Antibody substitutions against a bacterial IPT/TIG domain-containing protein

The target was a bacterial IPT/TIG domain-containing protein: MLSALLLIACTAAPPTVDAVSPAEGQPGDAVKILGDQLVEGTTATLGGQPVDGLTVRGLTLMEGKVPAGLAPGPVELVVTAPDGQSARKAAAFEVKGAPKEEVPCGGDYTAYSAVATDQQVIKLDRFYKKPKESREVIELHFRDIEAIEYQARVMDDGAWCSAILIRMKDGGRYLFDDDHDVDLKDRAQEIAQGIGRGIDVLAEEPRPEPEAE

The starting antibody Fv, with heavy chain (HC) and light chain (LC) each numbered sequentially: VH: DVQLQESGPSLVKPSQTLSLTCSVTGDSRRSKMWSWIRKFPGNRLEYMGYVYIDGVTKYNPSLKSRISITRDTSKNQYYLDLNSVTTEDTATYYCANRNLKYWGQGTLVTVSA VL: DIVLTQSPATLSVTPGNSVSLSCRASQSVDDWLHWYQQKSHESPRLLIKFVSESLSGIPSRFSGSGSGTDFTLSINSVETEDFGMYFCQQSKEFPYTFGGGTKLEIK

Here is the predicted structure of the unmutated complex.
């Protein structure tokens, strides 16, 4: 009787949560959980999935990694103390979709890329076959574009590739067009002139010499 | 796979406009650029110019302002207009894709009075 | 414009023999040189791109070599189906240009 009352009095403070830092990321990214009364043995979930490698770092901080199995979008944080008391924060973390690798000549989708001058946008209309058939439409407004990037380089598999990328003012980069057989430099220059932006030549490697294989 | 077919009149009078259509079927959504090439009597080939699906064009300077290449992406068709033709424009006309791997069958156009 | 000069204009060969076709550019085209075959009443067929890269389905008896301004298409052991016109084409500089062609004919 006395021991039960004493335990309740000593451990009755509920946890609180303030934030997840960073507030967005992908599965596997490191995160910090900020709050109070985060005692040893406290657990945490993001979107109902246990935070990986969770470590309590004092009463106000836990560290871990974004769990797998999360759909993109905002997810709830729930922390649960060893005594079963819990705290929740709705939309505490934004799960980003699977990373899109803008790999020139990578072949992951079929693209219809166009400059729509009347609308002042570059349109990227992408068709994916895997993991299932899907379509992604990306519109890049001219006013948000910093520069057109051009590169021609020998890729890791030995194939030469010419590519045009769009660099956004916010740091985003998007593949516009690529080709193994056609140099896209003139096209890149024409796009840059047409939208009133500069062109950055990132690489101009020659096609590899034919040699004994 | 990608199939190209040229169509239009086989006979055009001097000073008229030669107008041809390239109809594309198959996996054409990957191709972003289409070319026109012609072959004169005597086996001389001439690259005439190209059009991107967003309407951007580039023309052989030898054709100056006589050439116009346009498109209708909803029909997947690409058009060649050559103005003020002479008998020297008699040729077989081809459309082709960006890297000149896929060619149409060609259409002979004779310019004669 | 870059001029491509093909020689000889006509090449007569007995099937089974080997031949070489020449293409010379008026200025360097690096490796932006391609070879086409055109048989009577057919469209041009791309055989070799970038000097020496054979397209899928092209018989191994066709090979290309050269660099800069001098290029060669070689046909080892010519077969009767090989007779026709052969053109080189450069894509280094717009306007793209074609050679005048070599007619390969039966001796």
């Amino acid at each position: 009787m006395l021991s039960a009352l004493l335990l309740i009095a000593c451990t009755a403070a509920p946890p609180t949560v303030d934030a997840v830092s960073p507030a967005e990321g992908q599965p596997g990214d490191a995160v910090k959980i900020l709050g109070d009364q985060l005692v040893e043995g406290t657990t945490a979930t993001l979107g109902g999935q246990p935070v990986d490698g969770l470590t309590v770092r004092g009463l106000t901080l836990m560290e871990g990694k974004v769990p797998a199995g999360l759909a993109p979008g905002p997810v709830e944080l729930v922390v649960t103390a060893p005594d079963g008391q819990s705290a929740r924060k709705a939309a505490a973390f934004e799960v980003k979709g699977a990373p899109k690798e803008e790999v020139p000549c990578g072949g992951d989708y079929t693209a219809y890329s166009a400059v729509a001058t009347d609308q002042q946008v570059i349109k990227l209309d992408r068709f994916y076959k895997k993991p299932k058939e899907s379509r992604e439409v990306i519109e890049l407004h001219f006013r948000d574009i910093e520069a057109i990037e051009y590169q021609a380089r020998v890729m890791d598999d030995g194939a030469w590739c010419s590519a045009i990328l769009i660099r956004m003012k916010d740091g985003g980069r998007y593949l516009f067009d690529d080709d193994h057989d056609v140099d896209l430099k003139d096209r890149a220059q024409e796009i840059a002139q047409g939208i009133g932006r500069g062109i950055d030549v990132l690489a101009e490697e020659p096609r590899p010499e034919p040699e004994a294989e | 796979d990608v199939q190209l077919q040229e169509s239009g009149p086989s006979l055009v009078k001097p000073s008229q406009t030669l107008s041809l259509t390239c109809s594309v079927t198959g996996d054409s959504r990957r191709s972003k650029m289409w070319s026109w090439i012609r072959k004169f009597p005597g086996n001389r080939l001439e690259y005439m110019g190209y059009v991107y699906i967003d309407g951007v064009t580039k023309y052989n300077p030898s054709l100056k302002s006589r050439i116009s290449i346009t498109r209708d992406t909803s029909k997947n068709q690409y058009y060649l207009d050559l103005n003020s033709v002479t008998t020297e424009d008699t040729a077989t006309y081809y459309c082709a894709n960006r890297n000149l791997k896929y060619w149409g069958q060609g259409t002979l156009v004779t310019v004669s009075a | 414009d870059i001029v491509l000069t093909q020689s000889p204009a006509t090449l007569s060969v007995t099937p089974g023999n080997s031949v070489s076709l020449s293409c010379r550019a008026s200025q360097s085209v690096d490796d932006w040189l391609h070879w086409y075959q055109q048989k009577s009443h057919e469209s041009p067929r791309l055989l070799i791109k970038f000097v020496s890269e054979s397209l899928s389905g092209i018989p191994s008896r066709f090979s290309g070599s050269g660099s800069g301004t001098d290029f060669t298409l070689s046909i080892n052991s010519v077969e009767t189906e090989d007779f026709g016109m052969y053109f080189c084409q450069q894509s280094k500089e717009f306007p793209y240009t074609f050679g005048g062609g070599t007619k390969l004919e039966i001796k």

All structures and effects described here were computed rather than measured, and real binding may differ.

The first step put leucine in place of HC Arg98, tyrosine in place of LC Phe50 and methionine in place of LC Ser52. The combination was predicted to be severely damaging and gave no reliable binding mode, so the starting design remained the template. HC Arg98 had formed salt bridges with target Asp177 and Asp179, which leucine cannot make. LC Phe50 had rested against target Asp181 and Arg207, while LC Ser52 only grazed target Pro210. The lost charge was a plausible cause, but was not tested alone.

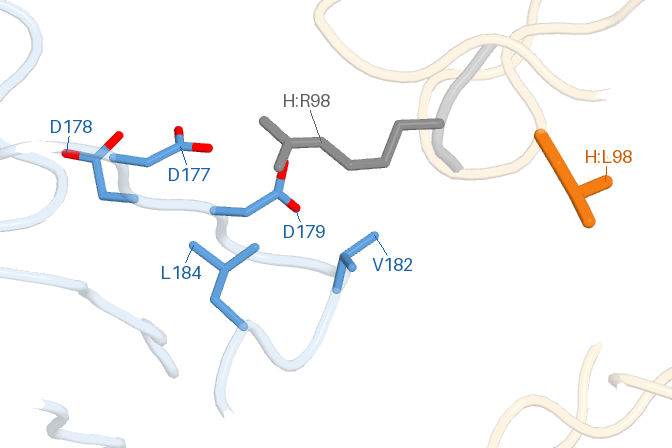
Leucine (orange) in place of HC Arg98 (gray), overlaid on the template's pose near target Asp177 and Asp179 (blue). Dashes in these pictures mark polar contacts in a single prediction; a bond that most other predictions lack is treated as absent in the text.

Next came tyrosine in place of HC Arg30, lysine in place of HC Arg98 and aspartate in place of LC Phe50. This set was predicted to be highly damaging, with no dependable placement on the target. HC Arg30 had made no lasting contact. Lysine kept the charge at HC 98 but lacked arginine's broad hydrogen-bonding head, and the new LC aspartate may have repelled target Asp181.

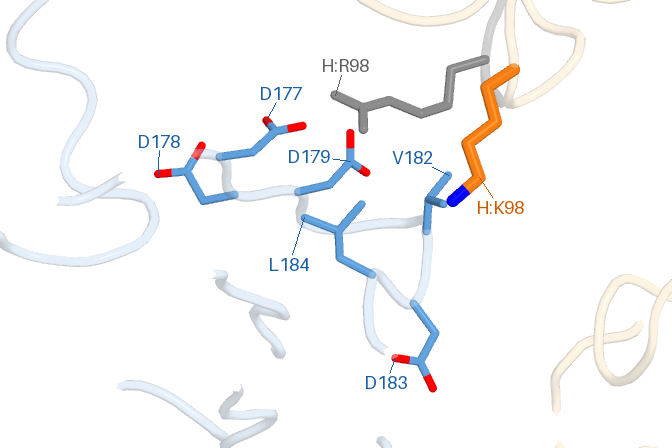
Lysine in place of HC Arg98, overlaid on the template's pose near target Asp177 and Asp179.

Glycine in place of HC Tyr52, alone, was predicted to be very damaging. The tyrosine had lain against target Arg187, and without it the complex could not be modelled with confidence, suggesting that this side chain was an important support.

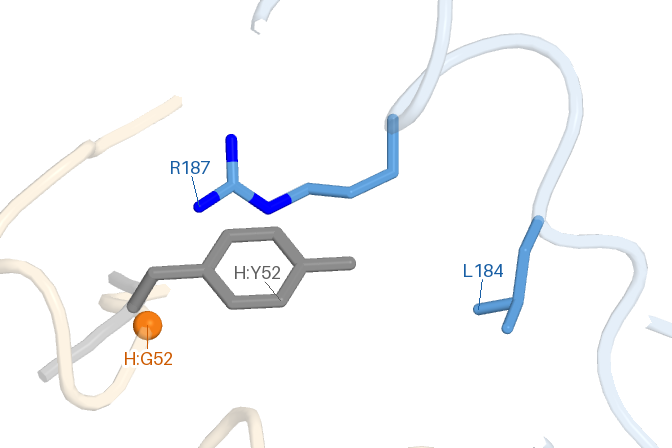
Glycine in place of HC Tyr52, with target Leu184 and Arg187.

The fourth step paired methionine in place of HC Asp54 with histidine in place of LC Lys49. The predicted damage was large, leaving the binding mode uncertain. HC Asp54 had formed a salt bridge with target Arg187 and a hydrogen bond to the backbone of target Val115. LC Lys49, a framework residue, had paired with target Asp181. Methionine is neutral and histidine mostly so, and either lost charge could have mattered.

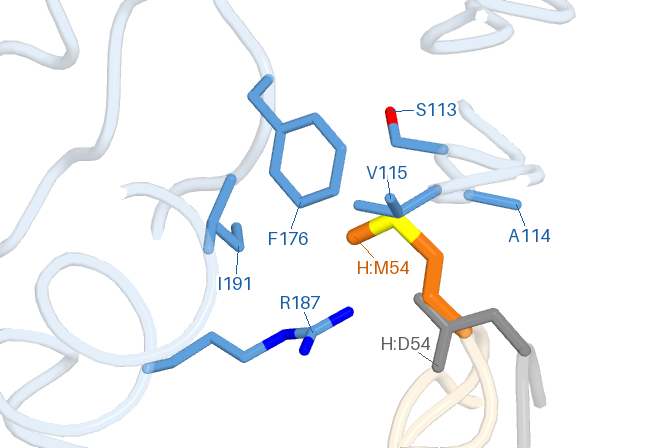
Methionine in place of HC Asp54, overlaid on the template's pose near target Ala114, Val115 and Arg187.

Tryptophan in place of HC Arg29, with phenylalanine in place of HC Arg98, was predicted to be strongly damaging. No trustworthy complex emerged. HC Arg29 had only brushed target Thr110, so suspicion fell mainly on HC 98, where an uncharged ring could not pair with the target's aspartates.

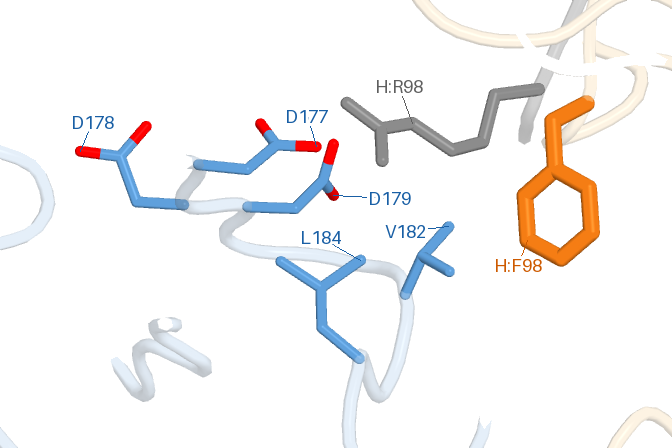
Phenylalanine in place of HC Arg98, overlaid on the template's pose near target Asp177, Asp179 and Val182.

Isoleucine in place of HC Ser31 and aspartate in place of LC Glu53 were together predicted to be advantageous, and this variant became the template. The isoleucine lightly touched target Tyr112, where serine had made no steady contact. HC Arg29 also settled against that ring, and LC Trp32 against target Val182. The shorter aspartate, however, lost the salt bridge to target Arg207. The added packing may have outweighed that loss, though neither substitution could be credited separately.

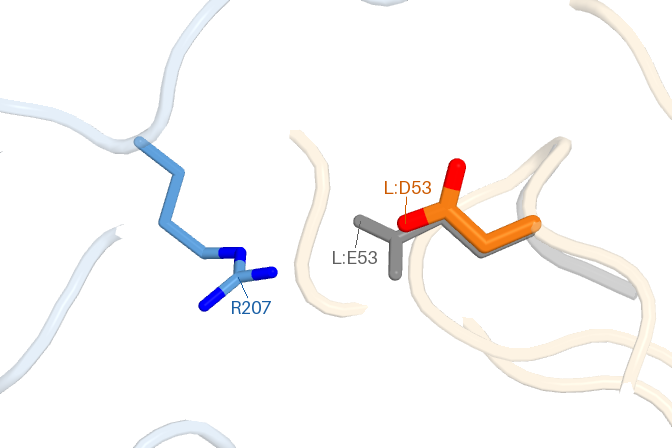
Aspartate in place of LC Glu53, with target Arg207.

The seventh step combined asparagine in place of HC Ser28 with tyrosine in place of LC Phe50. Heavy damage was predicted, and the antibody found no convincing position. HC Ser28 had bonded to target Tyr112 through its backbone, which asparagine could also offer, and tyrosine merely added a hydroxyl to the ring beside target Asp181 and Arg207. These contacts did not explain so large an effect.

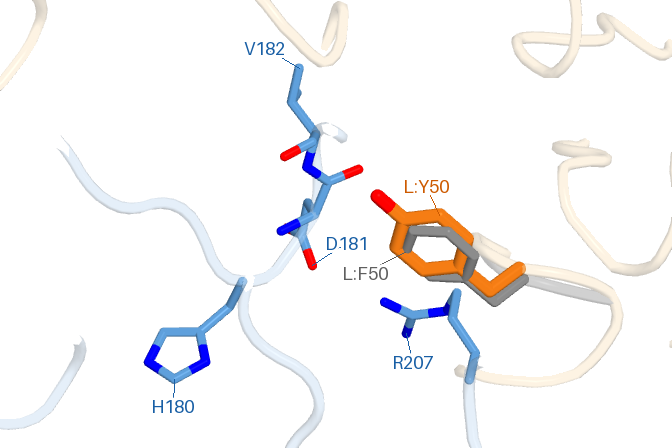
Tyrosine in place of LC Phe50, overlaid on the template's pose near target Asp181 and Arg207.

With isoleucine in place of HC Arg98 and leucine in place of LC Asp31, the next variant was predicted to be badly damaged. Its interface could not be reliably placed. Hydrophobic side chains had displaced the partners of target Asp177, Asp179 and Arg207, perhaps leaving those charges poorly compensated.

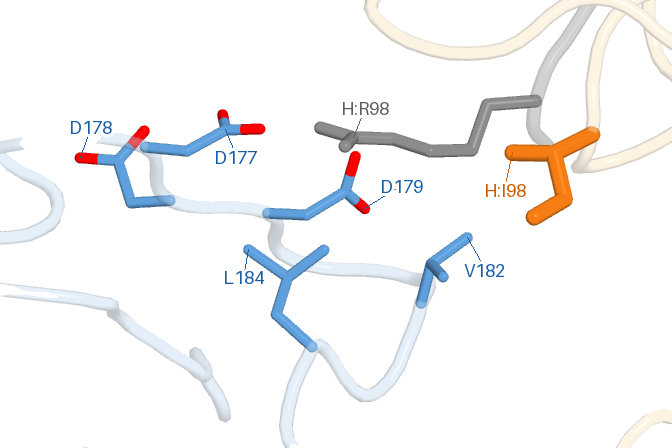
Isoleucine in place of HC Arg98, overlaid on the template's pose near target Asp177 and Asp179.

Asparagine in place of LC Asp31 was predicted to be advantageous on its own and was carried into the template. It exchanged the salt bridge with target Arg207 for a hydrogen bond to the backbone of target Pro208. An amide can donate such a bond, whereas a charged carboxylate cannot, which may explain the gain. HC Arg98 also gained a hydrogen bond to the backbone of target Asp178, and HC Asp54 packed against target Val115, although the recent contacts of HC Arg29 with target Tyr112 and LC Trp32 with target Val182 disappeared.

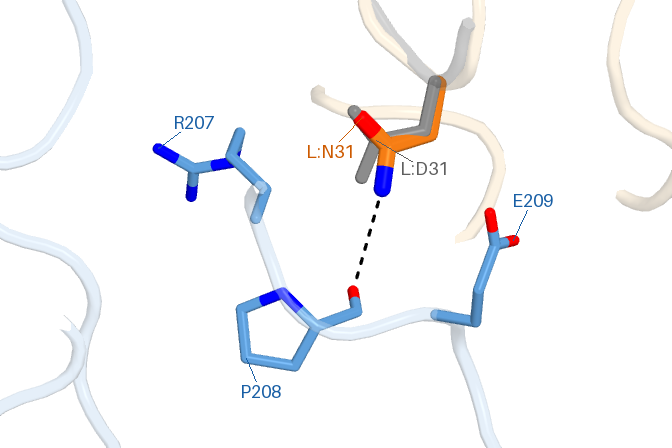
Asparagine in place of LC Asp31, with target Arg207, Pro208 and Glu209.

The tenth step introduced phenylalanine in place of HC Arg29, tyrosine in place of HC Arg98 and glycine in place of HC Asn99. These were predicted to be severely damaging, with no credible binding mode. HC Arg29 had been lying against target Phe127. The other substitutions removed the salt bridges of HC Arg98 and the side chain of HC Asn99, which had hydrogen-bonded to target Asp181, probably undermining recognition of this acidic stretch.

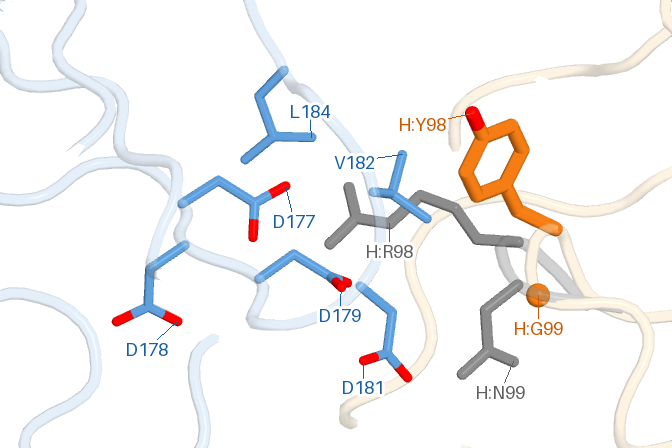
Tyrosine in place of HC Arg98 and glycine in place of HC Asn99, overlaid on the template's pose near target Asp177, Asp179 and Asp181.

Phenylalanine in place of HC Ile53 was predicted to be damaging, though less drastically. Both side chains packed against target Tyr112. HC Ser28 and HC Arg29 gained contacts with that tyrosine and HC Val56 with target Arg187, while HC Asp54 lost its packing on target Val115. The contacts gave no clear reason for the decline, and isoleucine stayed.

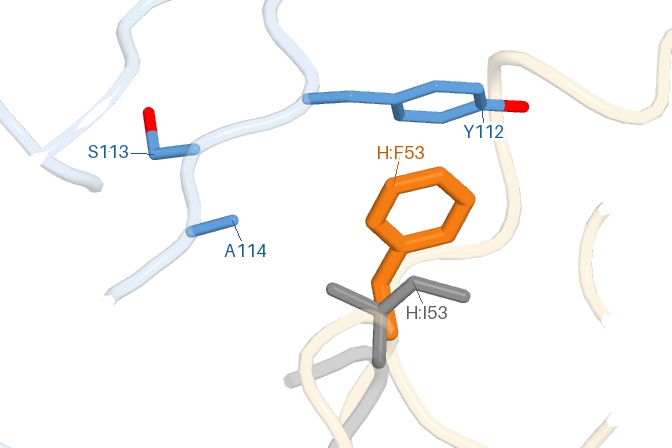
Phenylalanine in place of HC Ile53, with target Tyr112, Ser113 and Ala114.

The twelfth step put phenylalanine in place of HC Arg29, tyrosine in place of HC Val56 and glutamate in place of LC Asp53. The prediction was advantageous, and all three entered the template. HC Phe29 packed against target Tyr112 as well as Phe127, a natural setting for an aromatic ring, and the backbones of HC Phe29 and HC Arg30 hydrogen-bonded to target Tyr112. HC Tyr56 kept valine's contact with target Glu190 and also reached target Arg187. The longer LC Glu53 restored the salt bridge to target Arg207. Together these gains apparently outweighed losing the hydrogen bond from HC Tyr50 to target Glu190 and the packing of HC Asp54 on target Val115.

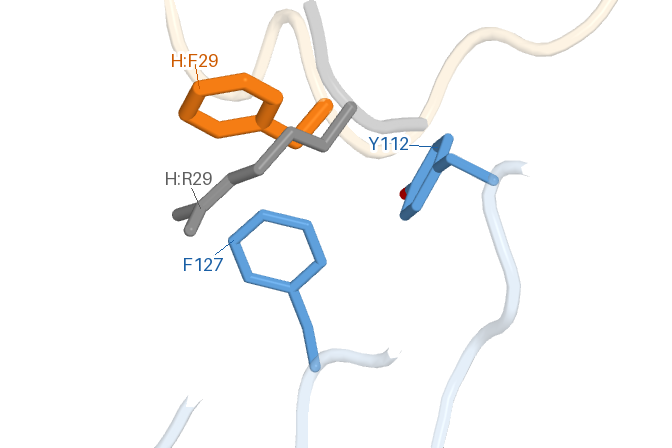
Phenylalanine in place of HC Arg29, with target Tyr112 and Phe127.

Arginine in place of HC Tyr52, together with aspartate in place of LC Trp32, was predicted to be highly damaging. The resulting complex was too uncertain to interpret. The new arginine may have repelled target Arg187, and aspartate could hardly replace the broad ring that had covered target Trp160, Asp183 and Arg207.

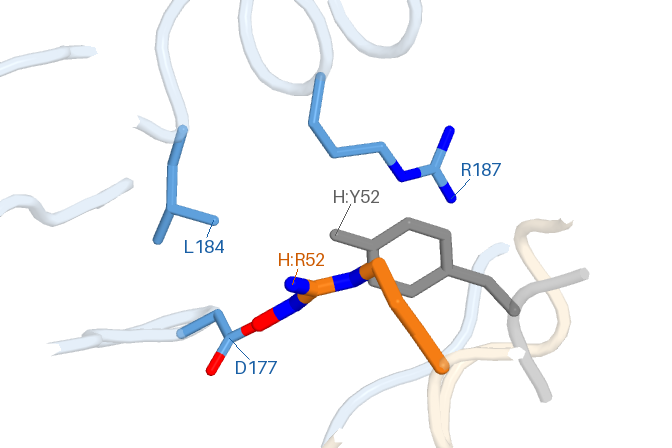
Arginine in place of HC Tyr52, with target Asp177, Leu184 and Arg187.

Another step tried arginine in place of HC Lys32 and aspartate in place of HC Tyr56. Severe damage was predicted, with no well-defined binding mode. HC Lys32 had packed against target Tyr112, paired with target Asp177 and bonded to the backbone of target Asp178, a niche that bulkier arginine might not fit. The aspartate gave up ring packing and could have repelled target Glu190.

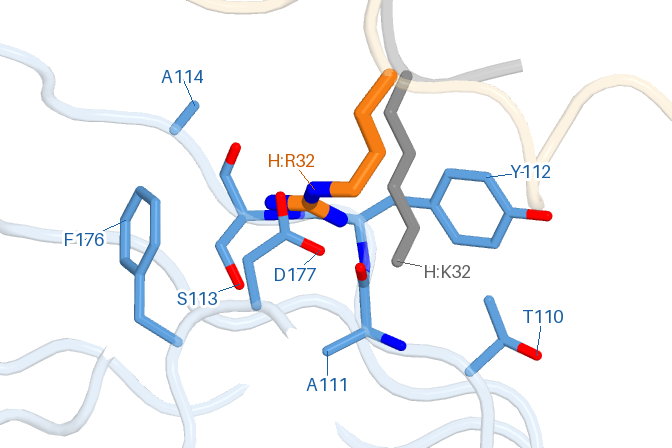
Arginine in place of HC Lys32, overlaid on the template's pose near target Tyr112 and Asp177.

Phenylalanine in place of HC Tyr52 was predicted to be very damaging. The ring still lay against target Arg187, and the only contact lost was the backbone hydrogen bond from HC Arg30 to target Tyr112. Since both glycine and phenylalanine fared poorly here, the hydroxyl seemed to matter along with any ring packing, but the contacts did not show why.

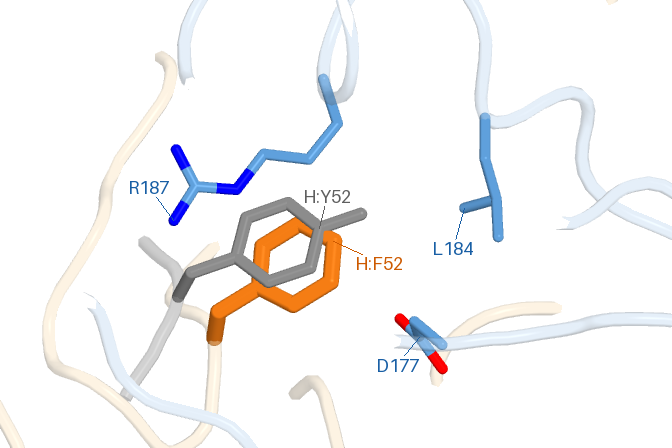
Phenylalanine in place of HC Tyr52, with target Asp177, Leu184 and Arg187.

The best design was the template from the twelfth step, with a confidently modelled interface and a large predicted advantage over the start. It carried HC Phe29, HC Ile31, HC Tyr56 and LC Asn31, with LC 53 back at its original glutamate: VH: DVQLQESGPSLVKPSQTLSLTCSVTGDSFRIKMWSWIRKFPGNRLEYMGYVYIDGYTKYNPSLKSRISITRDTSKNQYYLDLNSVTTEDTATYYCANRNLKYWGQGTLVTVSA VL: DIVLTQSPATLSVTPGNSVSLSCRASQSVDNWLHWYQQKSHESPRLLIKFVSESLSGIPSRFSGSGSGTDFTLSINSVETEDFGMYFCQQSKEFPYTFGGGTKLEIK

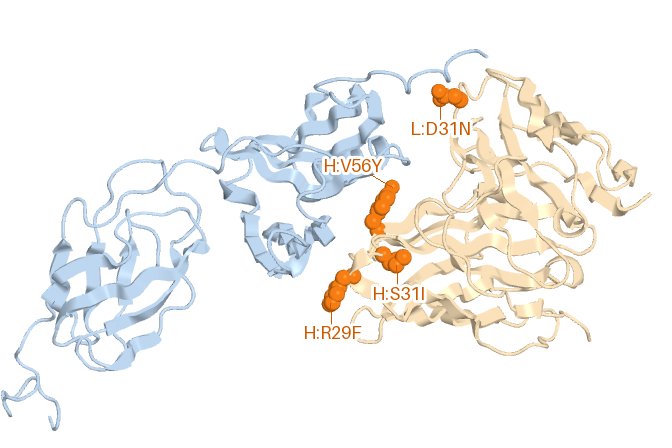
The final complex, with the target in pale blue, the antibody in pale orange and side chains differing from the start as orange spheres.

Overall, the predictions favored positive and polar side chains against the target's acidic stretch: HC Lys32 and HC Arg98 at target Asp177 to Asp179, and LC Lys49 and HC Asn99 at target Asp181. Around the target's helix, they favored HC Tyr52, HC Asp54 and HC Tyr56 at Arg187, with HC Lys58 pairing with Asp186. Target Tyr112 and Phe127 suited hydrophobic packing, supplied by HC Phe29 and HC Ile53. Near target Arg207, the preferred arrangement was the rings of LC Trp32 and LC Phe50, the long acidic side chain of LC Glu53, and a neutral hydrogen-bond donor at LC 31 for the backbone of target Pro208.

The clearest things the predictions disfavored were removing the ring or just the hydroxyl of HC Tyr52, and enlarging HC Ile53 to phenylalanine. Every variant that replaced HC Arg98 or LC Phe50 also fared much worse, as did those that placed like charges together, although each carried other substitutions that may have shared the blame.